Side-chain swaps in an antibody Fv designed against a DsrE family protein

The starting design was an antibody Fv modelled against a largely helical surface of a DsrE family protein from Pasteurellaceae. All structures and effects on binding described here came from computational prediction, not from laboratory measurement.

Target sequence: MQKILFILNDSPYGGEKTFNGLRFAINLQEDHGKEVDIKLFCFSDSILSGLAGQNPNEGSNVQQLMDILIAQGAEVKLCTSCVKARGLLDAKLIDGVTLGTLDDVSDWTLWADKVISF

Starting design: VH: EVQLQESGPGLVKPSQSLSLTCTVTGYSITSFLFDNWLRQLPGNKLEWMGYIFSETFTNYNPSLKRRISITRDTSKNQFFLQLNSVTTEDTATYYCARDRFTYHVTKDYWGQGTSVTVSS VL: DIQMTQTTSSLSASLGDRVTISCRASQDRGYRKNWYQQKPDGTVKLLIYYIDDLYSGVPSRFSGSGSGTDYSLTISNLDQDDIATYFCQQHSFLSMTFGGGTKLEIK

Computed backbone of the complex, before any changes:
Amino acid sequence: MQKILFILNDSPYGGEKTFNGLRFAINLQEDHGKEVDIKLFCFSDSILSGLAGQNPNEGSNVQQLMDILIAQGAEVKLCTSCVKARGLLDAKLIDGVTLGTLDDVSDWTLWADKVISF
Amino acid sequence: EVQLQESGPGLVKPSQSLSLTCTVTGYSITSFLFDNWLRQLPGNKLEWMGYIFSETFTNYNPSLKRRISITRDTSKNQFFLQLNSVTTEDTATYYCARDRFTYHVTKDYWGQGTSVTVSS
Amino acid sequence: DIQMTQTTSSLSASLGDRVTISCRASQDRGYRKNWYQQKPDGTVKLLIYYIDDLYSGVPSRFSGSGSGTDYSLTISNLDQDDIATYFCQQHSFLSMTFGGGTKLEIK
Repeated sequence: MQKILFILNDSPYGGEKTFNGLRFAINLQEDHGKEVDIKLFCFSDSILSGLAGQNPNEGSNVQQLMDILIAQGAEVKLCTSCVKARGLLDAKLIDGVTLGTLDDVSDWTLWADKVISF
Repeated sequence: EVQLQESGPGLVKPSQSLSLTCTVTGYSITSFLFDNWLRQLPGNKLEWMGYIFSETFTNYNPSLKRRISITRDTSKNQFFLQLNSVTTEDTATYYCARDRFTYHVTKDYWGQGTSVTVSS
Repeated sequence: DIQMTQTTSSLSASLGDRVTISCRASQDRGYRKNWYQQKPDGTVKLLIYYIDDLYSGVPSRFSGSGSGTDYSLTISNLDQDDIATYFCQQHSFLSMTFGGGTKLEIK
């Protein structure tokens, strides 16, 4: 069992980093899900990936990627202070997404065998 | 105990739409389940048709993507199949199923199946 | 998508026997290889998930194995209740495919 922490930093739209991080995590669970245990922590603008109601006019829907990852069993947290700083404490989150703290990401970092940042 | 039951017409004319209802009863403690439609064609051929996870998250078998719609009504614990422009090749036993396959959770529930014949 | 092939369409065995049903995937990819039982009345139930994990309520005389492209279901100590058709499945959140089935008869 490989314990892998994904850390996202980039906005879900307007770039490819969050998209690539999510599809890599999804591919690991799809092909190797008995061998990997994935946790995902979102900092900065990547916390927008965890909001409900995403419906872009074009390109990949990042909420659908988040839904797949959670349905595959990944645990997902968004940085609380990053959410607060953006005025989003009252925003509806994707089912299964929770808020977390630096203590959570510290615990997850010590838990992980690998940490992958996007 | 979670139970699923398919209902709908057993006979549909070619070029019309096939509509089926899956009614879910019993106790379930999880909200992260996929609501699937499947069918068994002649020759024991099981085919996955698609699922709905939320109103904005559906996924369909590419072979059916232009003709299929799966929707749900959570207030009635029901989900629905609509298959448009049917032909005799759509004659099958249709199943609804509710599943979740993750590292930590495995749930799988099937209906009993309902026979649908497409004939003039 | 991954195609699943069961080349044996039917199999005859005696009560108490040990039988093995085979399935081949078209690609060595993914881990969600499952086995389903369909009784003669049409009832479908999951037996084995993720190659070798036993589903809740399934007797331990059912077992799964496999790696790469080759997968199998083993039924030990055959019982009258085991008269059924057995399907392998590749499960993916993107798609699902089933083998053609192997009908088991008790002689």

Numbering is sequential along each chain; antibody residues are marked VH or VL, and unmarked residues belong to the target. VH Phe32, VH Phe34, VH Phe53 and VH Phe57 lay along the helix spanning Gln64 to Gln72, with VH Phe32 also reaching the loop at Asp95. VL Arg29 and VL Arg32 formed salt bridges with Asp31 and Glu30, respectively, while VL Asp52 and VL Asp53 paired with Lys34. VL Phe93 rested against Ala71 and Gln72.

1. Incorporating VH Phe57Tyr, VL Arg29Ser and VL Arg32Gln was predicted to reduce affinity sharply. VH Phe57 had lain against Asp67 and Ile68, and both arginines had formed salt bridges that neutral replacements could not make. The variant could not be placed reliably on the target, so the cause remained unclear, and the starting design stayed the working design.

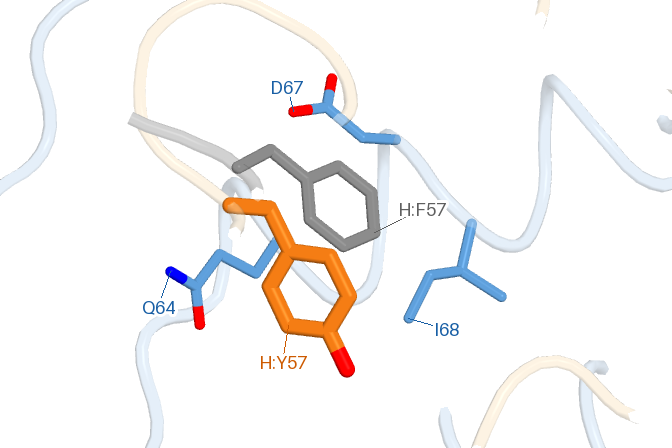
VH Phe57Tyr is shown with target Gln64, Asp67 and Ile68, the old side chain in gray, the new in orange and target residues in blue. Throughout, dashed lines are the polar contacts of just the one model drawn; the text goes by what most predictions agree on, which may be fewer bonds.

2. The predicted outcome of VH Phe53Leu was a gain in binding. In CDR-H2, leucine kept the contact with Asp67 and added Ala71, while neighbouring VH Ser54 gained a hydrogen bond to Asp67. VL Phe93 also shifted from Gln72 toward Ile26 and Glu30. Leucine probably fitted the helix better than the bulkier ring, and the swap was kept.

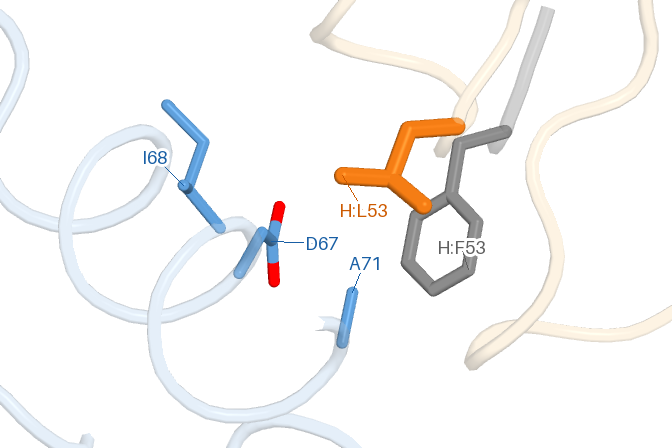
VH Phe53Leu is shown with target Asp67, Ile68 and Ala71.

3. As a result of VH Phe32Arg, VH Phe34Tyr, VH Phe57Gly and VL Arg32Phe, predicted affinity decreased greatly. These swaps altered the aromatic cover of the helix and removed the charge facing Glu30. No dependable model of the complex emerged to apportion the loss, and the variant was discarded.

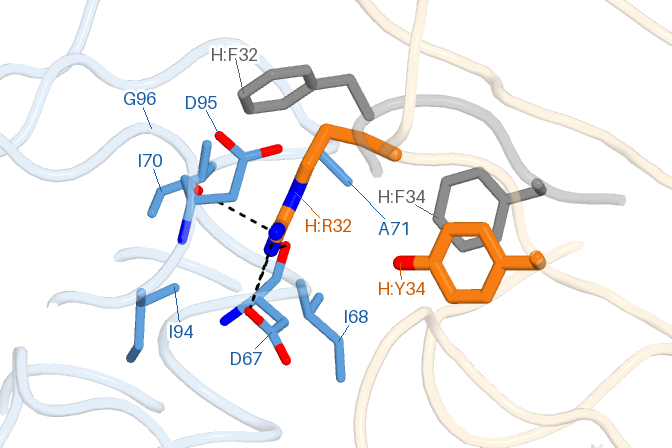
VH Phe32Arg and VH Phe34Tyr are shown with target residues including Ile70, Ala71 and Asp95.

4. Incorporating VH Phe34Gly reduced predicted affinity. This CDR-H1 position lost its contact with Ala71, VH Arg100 lost a hydrogen bond to the Ala71 backbone, and VL Phe93 slid back from Ile26 and Glu30 to Ala71 and Gln72. In this background the ring seemed to help position other contacts, and it was retained.

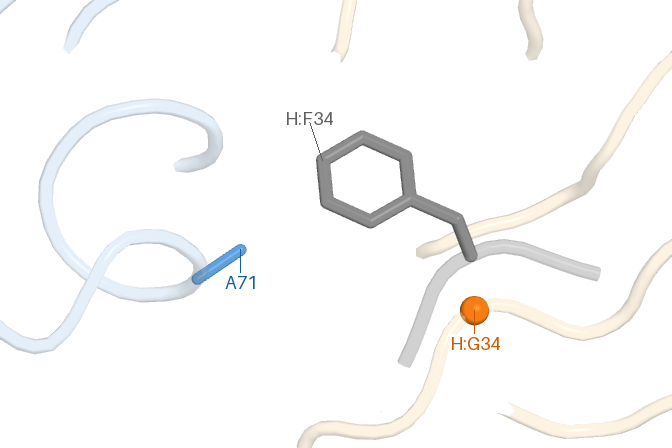
VH Phe34Gly is shown with target Ala71.

5. The outcome of VH His104Asn and VL Phe93Tyr was a gain in modelled binding. The CDR-L3 tyrosine preserved the contacts with Ile26, Glu30 and Ile68 and added a hydrogen bond from its backbone to Glu30. VH Asn104 gave up the histidine's hydrogen bond to Asp37, but VH Tyr103 formed one instead. Both swaps entered the working design, their separate contributions unresolved.

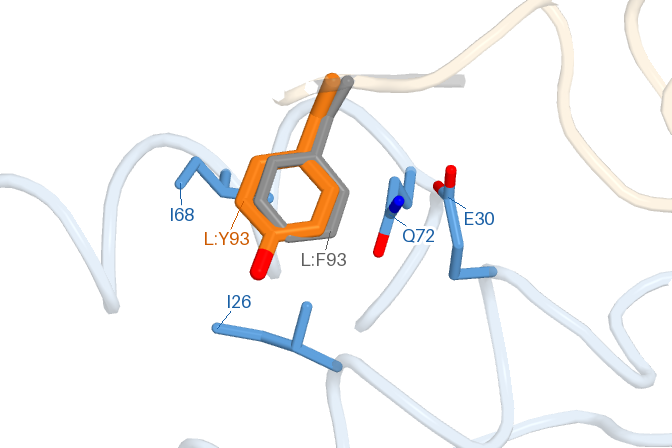
VL Phe93Tyr is shown with target Ile26, Glu30, Ile68 and Gln72.

6. As a result of VH Leu33Ala, VH Phe101Ile, VH Asn104Lys and VL Gly30Lys, predicted affinity increased. In CDR-H3, VH Lys104 took over Asp37 from VH Tyr103, forming a salt bridge despite the nearby positive charge of Lys39. VL Lys30 lay against Asp31 and His32, where glycine had only grazed Asp31. Neither VH Ala33 nor VH Ile101 made lasting contact. The lysines plausibly suited this acidic stretch, although neither was tested alone, and all four swaps were kept.

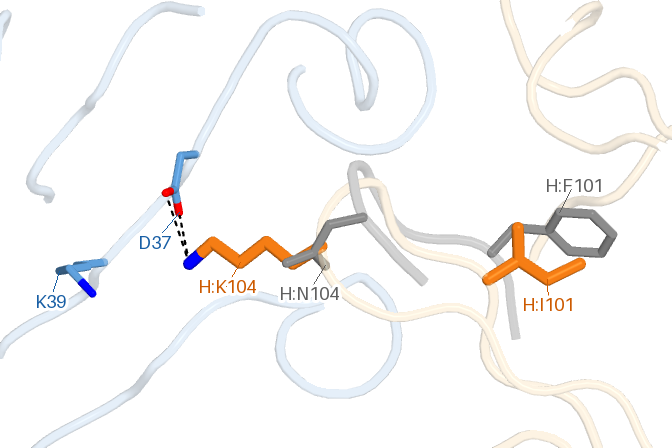
VH Asn104Lys and VH Phe101Ile are shown with target Asp37 and Lys39.

7. Incorporating VH Leu53Arg, VH Tyr103Met and VL Tyr93Leu was predicted to reduce affinity severely. Where VH Leu53 had covered Asp67, Ile68 and Ala71, arginine merely brushed Asp67. VH Met103 kept Lys34 but lost Met1, and VL Leu93 kept Ile68 and the backbone hydrogen bond to Glu30 but no longer reached Ile26. Poorer nonpolar packing was a likely cause, and none of the swaps was adopted.

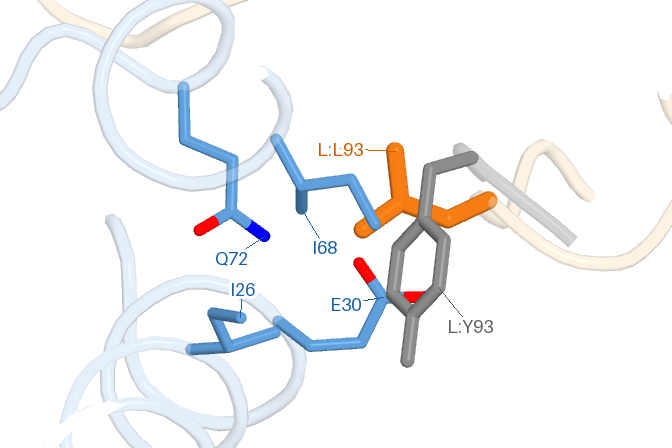
VL Tyr93Leu is shown with target Ile26, Glu30, Ile68 and Gln72.

8. The outcome of VH Phe34Gly with VH Phe57Tyr was no real change in predicted binding. Glycine again lost Ala71, while tyrosine met Gln64 and Ile68 as phenylalanine had. New contacts of VH Ser31 with Asp95, VH Ser54 with Asp67 and VH Thr56 with Gln63 may have offset the loss seen in variant 4. Either the tyrosine or the intervening swaps could have allowed this. The working design was unchanged.

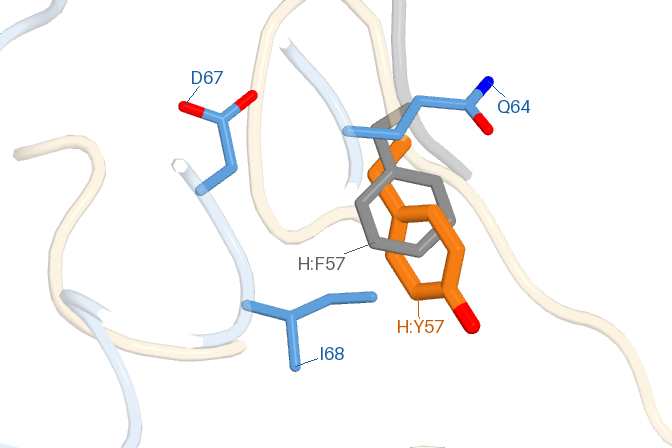
VH Phe57Tyr is shown with target Gln64, Asp67 and Ile68.

9. As a result of VH Phe34Tyr, VH Leu53Ile, VH Thr102Ile and VL Tyr93Ile, computed affinity decreased. VH Tyr34 left Ala71 and only skimmed Gln72, VH Ile53 lost Asp67 and Ile68, and VL Ile93 lost Ile26. VH Ile102 touched Gln72 and Gly73 as before, while the VH Lys104 salt bridge disappeared. Side-chain shape therefore seemed to matter beyond hydrophobicity alone, and the variant was set aside.

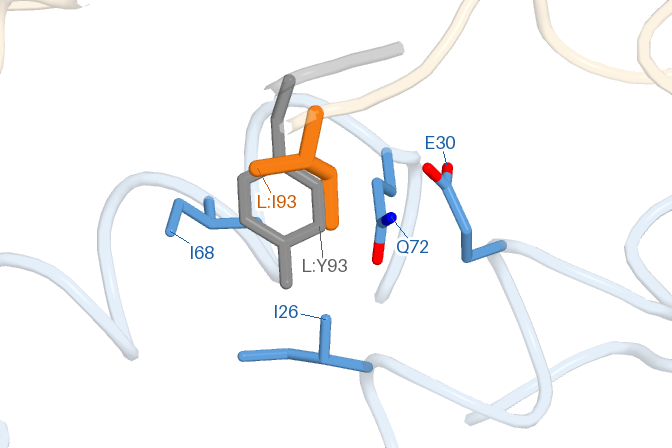
VL Tyr93Ile is shown with target Ile26, Glu30, Ile68 and Gln72.

10. Incorporating VH Phe32Ser, VH Leu53Met and VH Thr102Val boosted predicted affinity. VH Phe32 had leaned on Ile70, Asp95 and Gly96; serine touched Ile70 and Ala71 and hydrogen-bonded to the Asp95 backbone. VH Thr30 and VH Ser31 also gained hydrogen bonds to Asp95, suggesting that the smaller residue let CDR-H1 approach this loop. VH Met53 held only Asp67, VH Val102 kept Gln72 and Gly73, and the salt bridge to Asp37 was lost. The three swaps were carried forward, with the credit undivided.

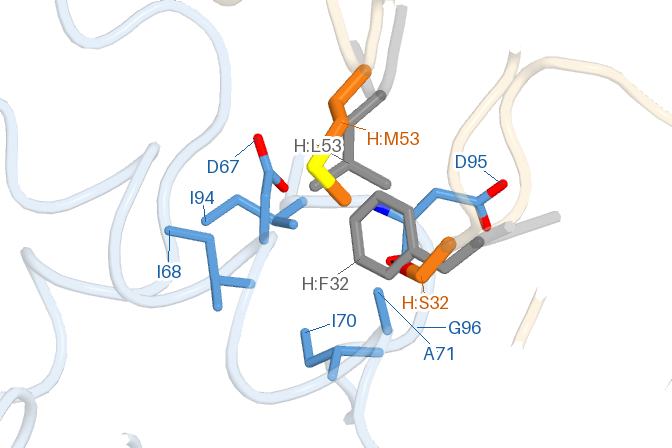
VH Phe32Ser and VH Leu53Met are shown with target residues including Asp67, Ile70, Ala71 and Asp95.

11. The predicted outcome of VL Arg32Asn was essentially unchanged binding. The CDR-L1 arginine had formed a salt bridge with Glu30 and hydrogen bonds to the backbones of Gln29 and Glu30; asparagine kept only the bond to the Glu30 backbone. The bridge apparently contributed little here, perhaps because VL Arg29 also paired with Glu30. The working design retained arginine.

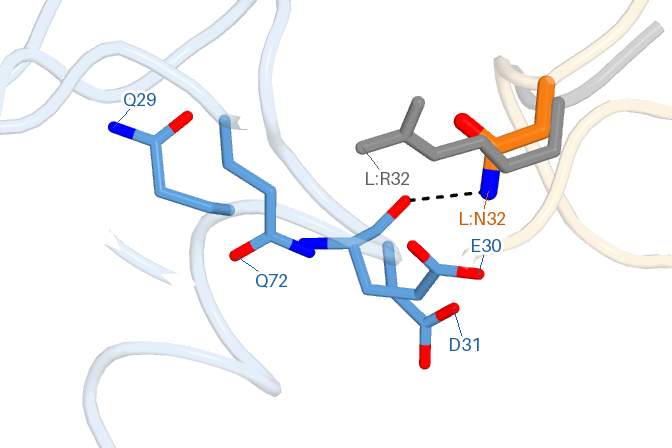
VL Arg32Asn is shown with target Gln29, Glu30, Asp31 and Gln72.

12. With VH Thr56Gly, VL Arg29Val and VL Arg32Asn, predicted affinity held. VH Gly56 lost the threonine's contacts with Asn55 and Gln64, and both arginine bridges to Glu30 vanished, although VL Asn32 still hydrogen-bonded to its backbone. These charges seemed dispensable, or were offset by gains such as the restored bond from VH Ser54 to Asp67. The swaps were not kept.

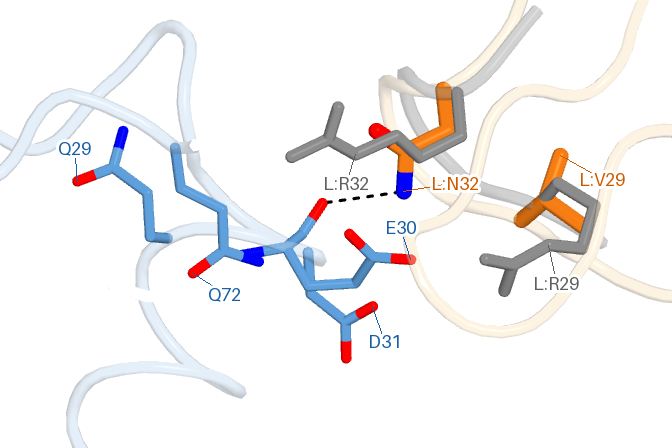
VL Arg32Asn and VL Arg29Val are shown with target Gln29, Glu30, Asp31 and Gln72.

13. Incorporating VH Thr30Ala, VL Tyr31Arg and VL Asp52Gly reduced predicted affinity by a large margin. Alanine removed a hydrogen bond to Asp95, and glycine removed a CDR-L2 salt bridge to Lys34. VL Arg31 traded the tyrosine's packing against Lys34 and Glu35 for a salt bridge with Glu35. The losses around Lys34 and Asp95 probably outweighed this new pairing, and the working design stood.

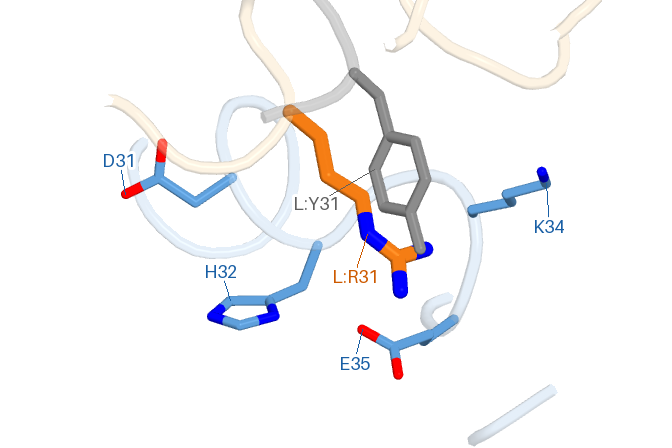
VL Tyr31Arg is shown with target Asp31, His32, Lys34 and Glu35.

14. The outcome of VH Met53Leu, VH Tyr103Lys and VH Thr106Leu was a gain in predicted binding. VH Leu53 regained Ile68 alongside Asp67, and VH Ser31 added a hydrogen bond to Asp95. VH Lys103 gave up the tyrosine's contacts with Met1 and Lys34, and VH position 106 had no stable contact before or after. Better packing on the helix may have helped, but the contacts did not explain any role for the CDR-H3 swaps. All three were kept.

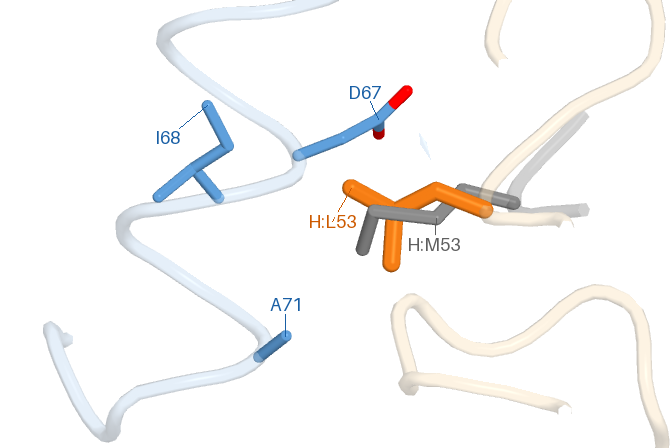
VH Met53Leu is shown with target Asp67, Ile68 and Ala71.

Variant 14 was the best design overall, with a confidently modelled interface and predicted binding far better than that of the starting design.

Final design: VH: EVQLQESGPGLVKPSQSLSLTCTVTGYSITSSAFDNWLRQLPGNKLEWMGYILSETFTNYNPSLKRRISITRDTSKNQFFLQLNSVTTEDTATYYCARDRIVKKVLKDYWGQGTSVTVSS VL: DIQMTQTTSSLSASLGDRVTISCRASQDRKYRKNWYQQKPDGTVKLLIYYIDDLYSGVPSRFSGSGSGTDYSLTISNLDQDDIATYFCQQHSYLSMTFGGGTKLEIK

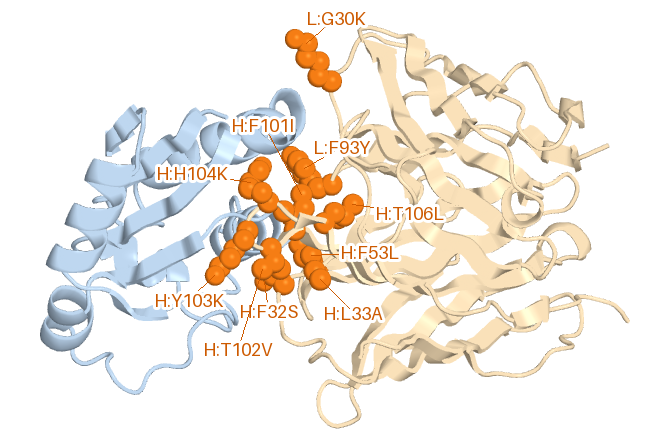
The final complex is shown with the target in pale blue, the antibody in pale orange and side chains that differ from the start as orange spheres.

The predictions favored well-fitted nonpolar side chains along the helix from Gln64 to Gln72: phenylalanine at VH 34, an aromatic ring at VH 57 and leucine at VH 53, the only improvement isolated by a single swap. They also favored an aromatic residue, tyrosine in the best design, at VL 93, spanning Ile26, Glu30 and Ile68. Variants with leucine or isoleucine there, or with arginine or isoleucine at VH 53, fared worse, though always alongside other swaps. Glycine at VH 34 was at best tolerated.

Around this core, combined swaps pointed to small hydroxyl-bearing residues at VH 30 to 32 near Asp95, and to lysines at VH 104 and VL 30 near Asp37 and Asp31. They also argued for keeping VL Tyr31 and the aspartates facing Lys34. The arginines at VL 29 and VL 32 could be exchanged without predicted cost in the later working design, so a modelled salt bridge alone was a poor guide to a position's importance.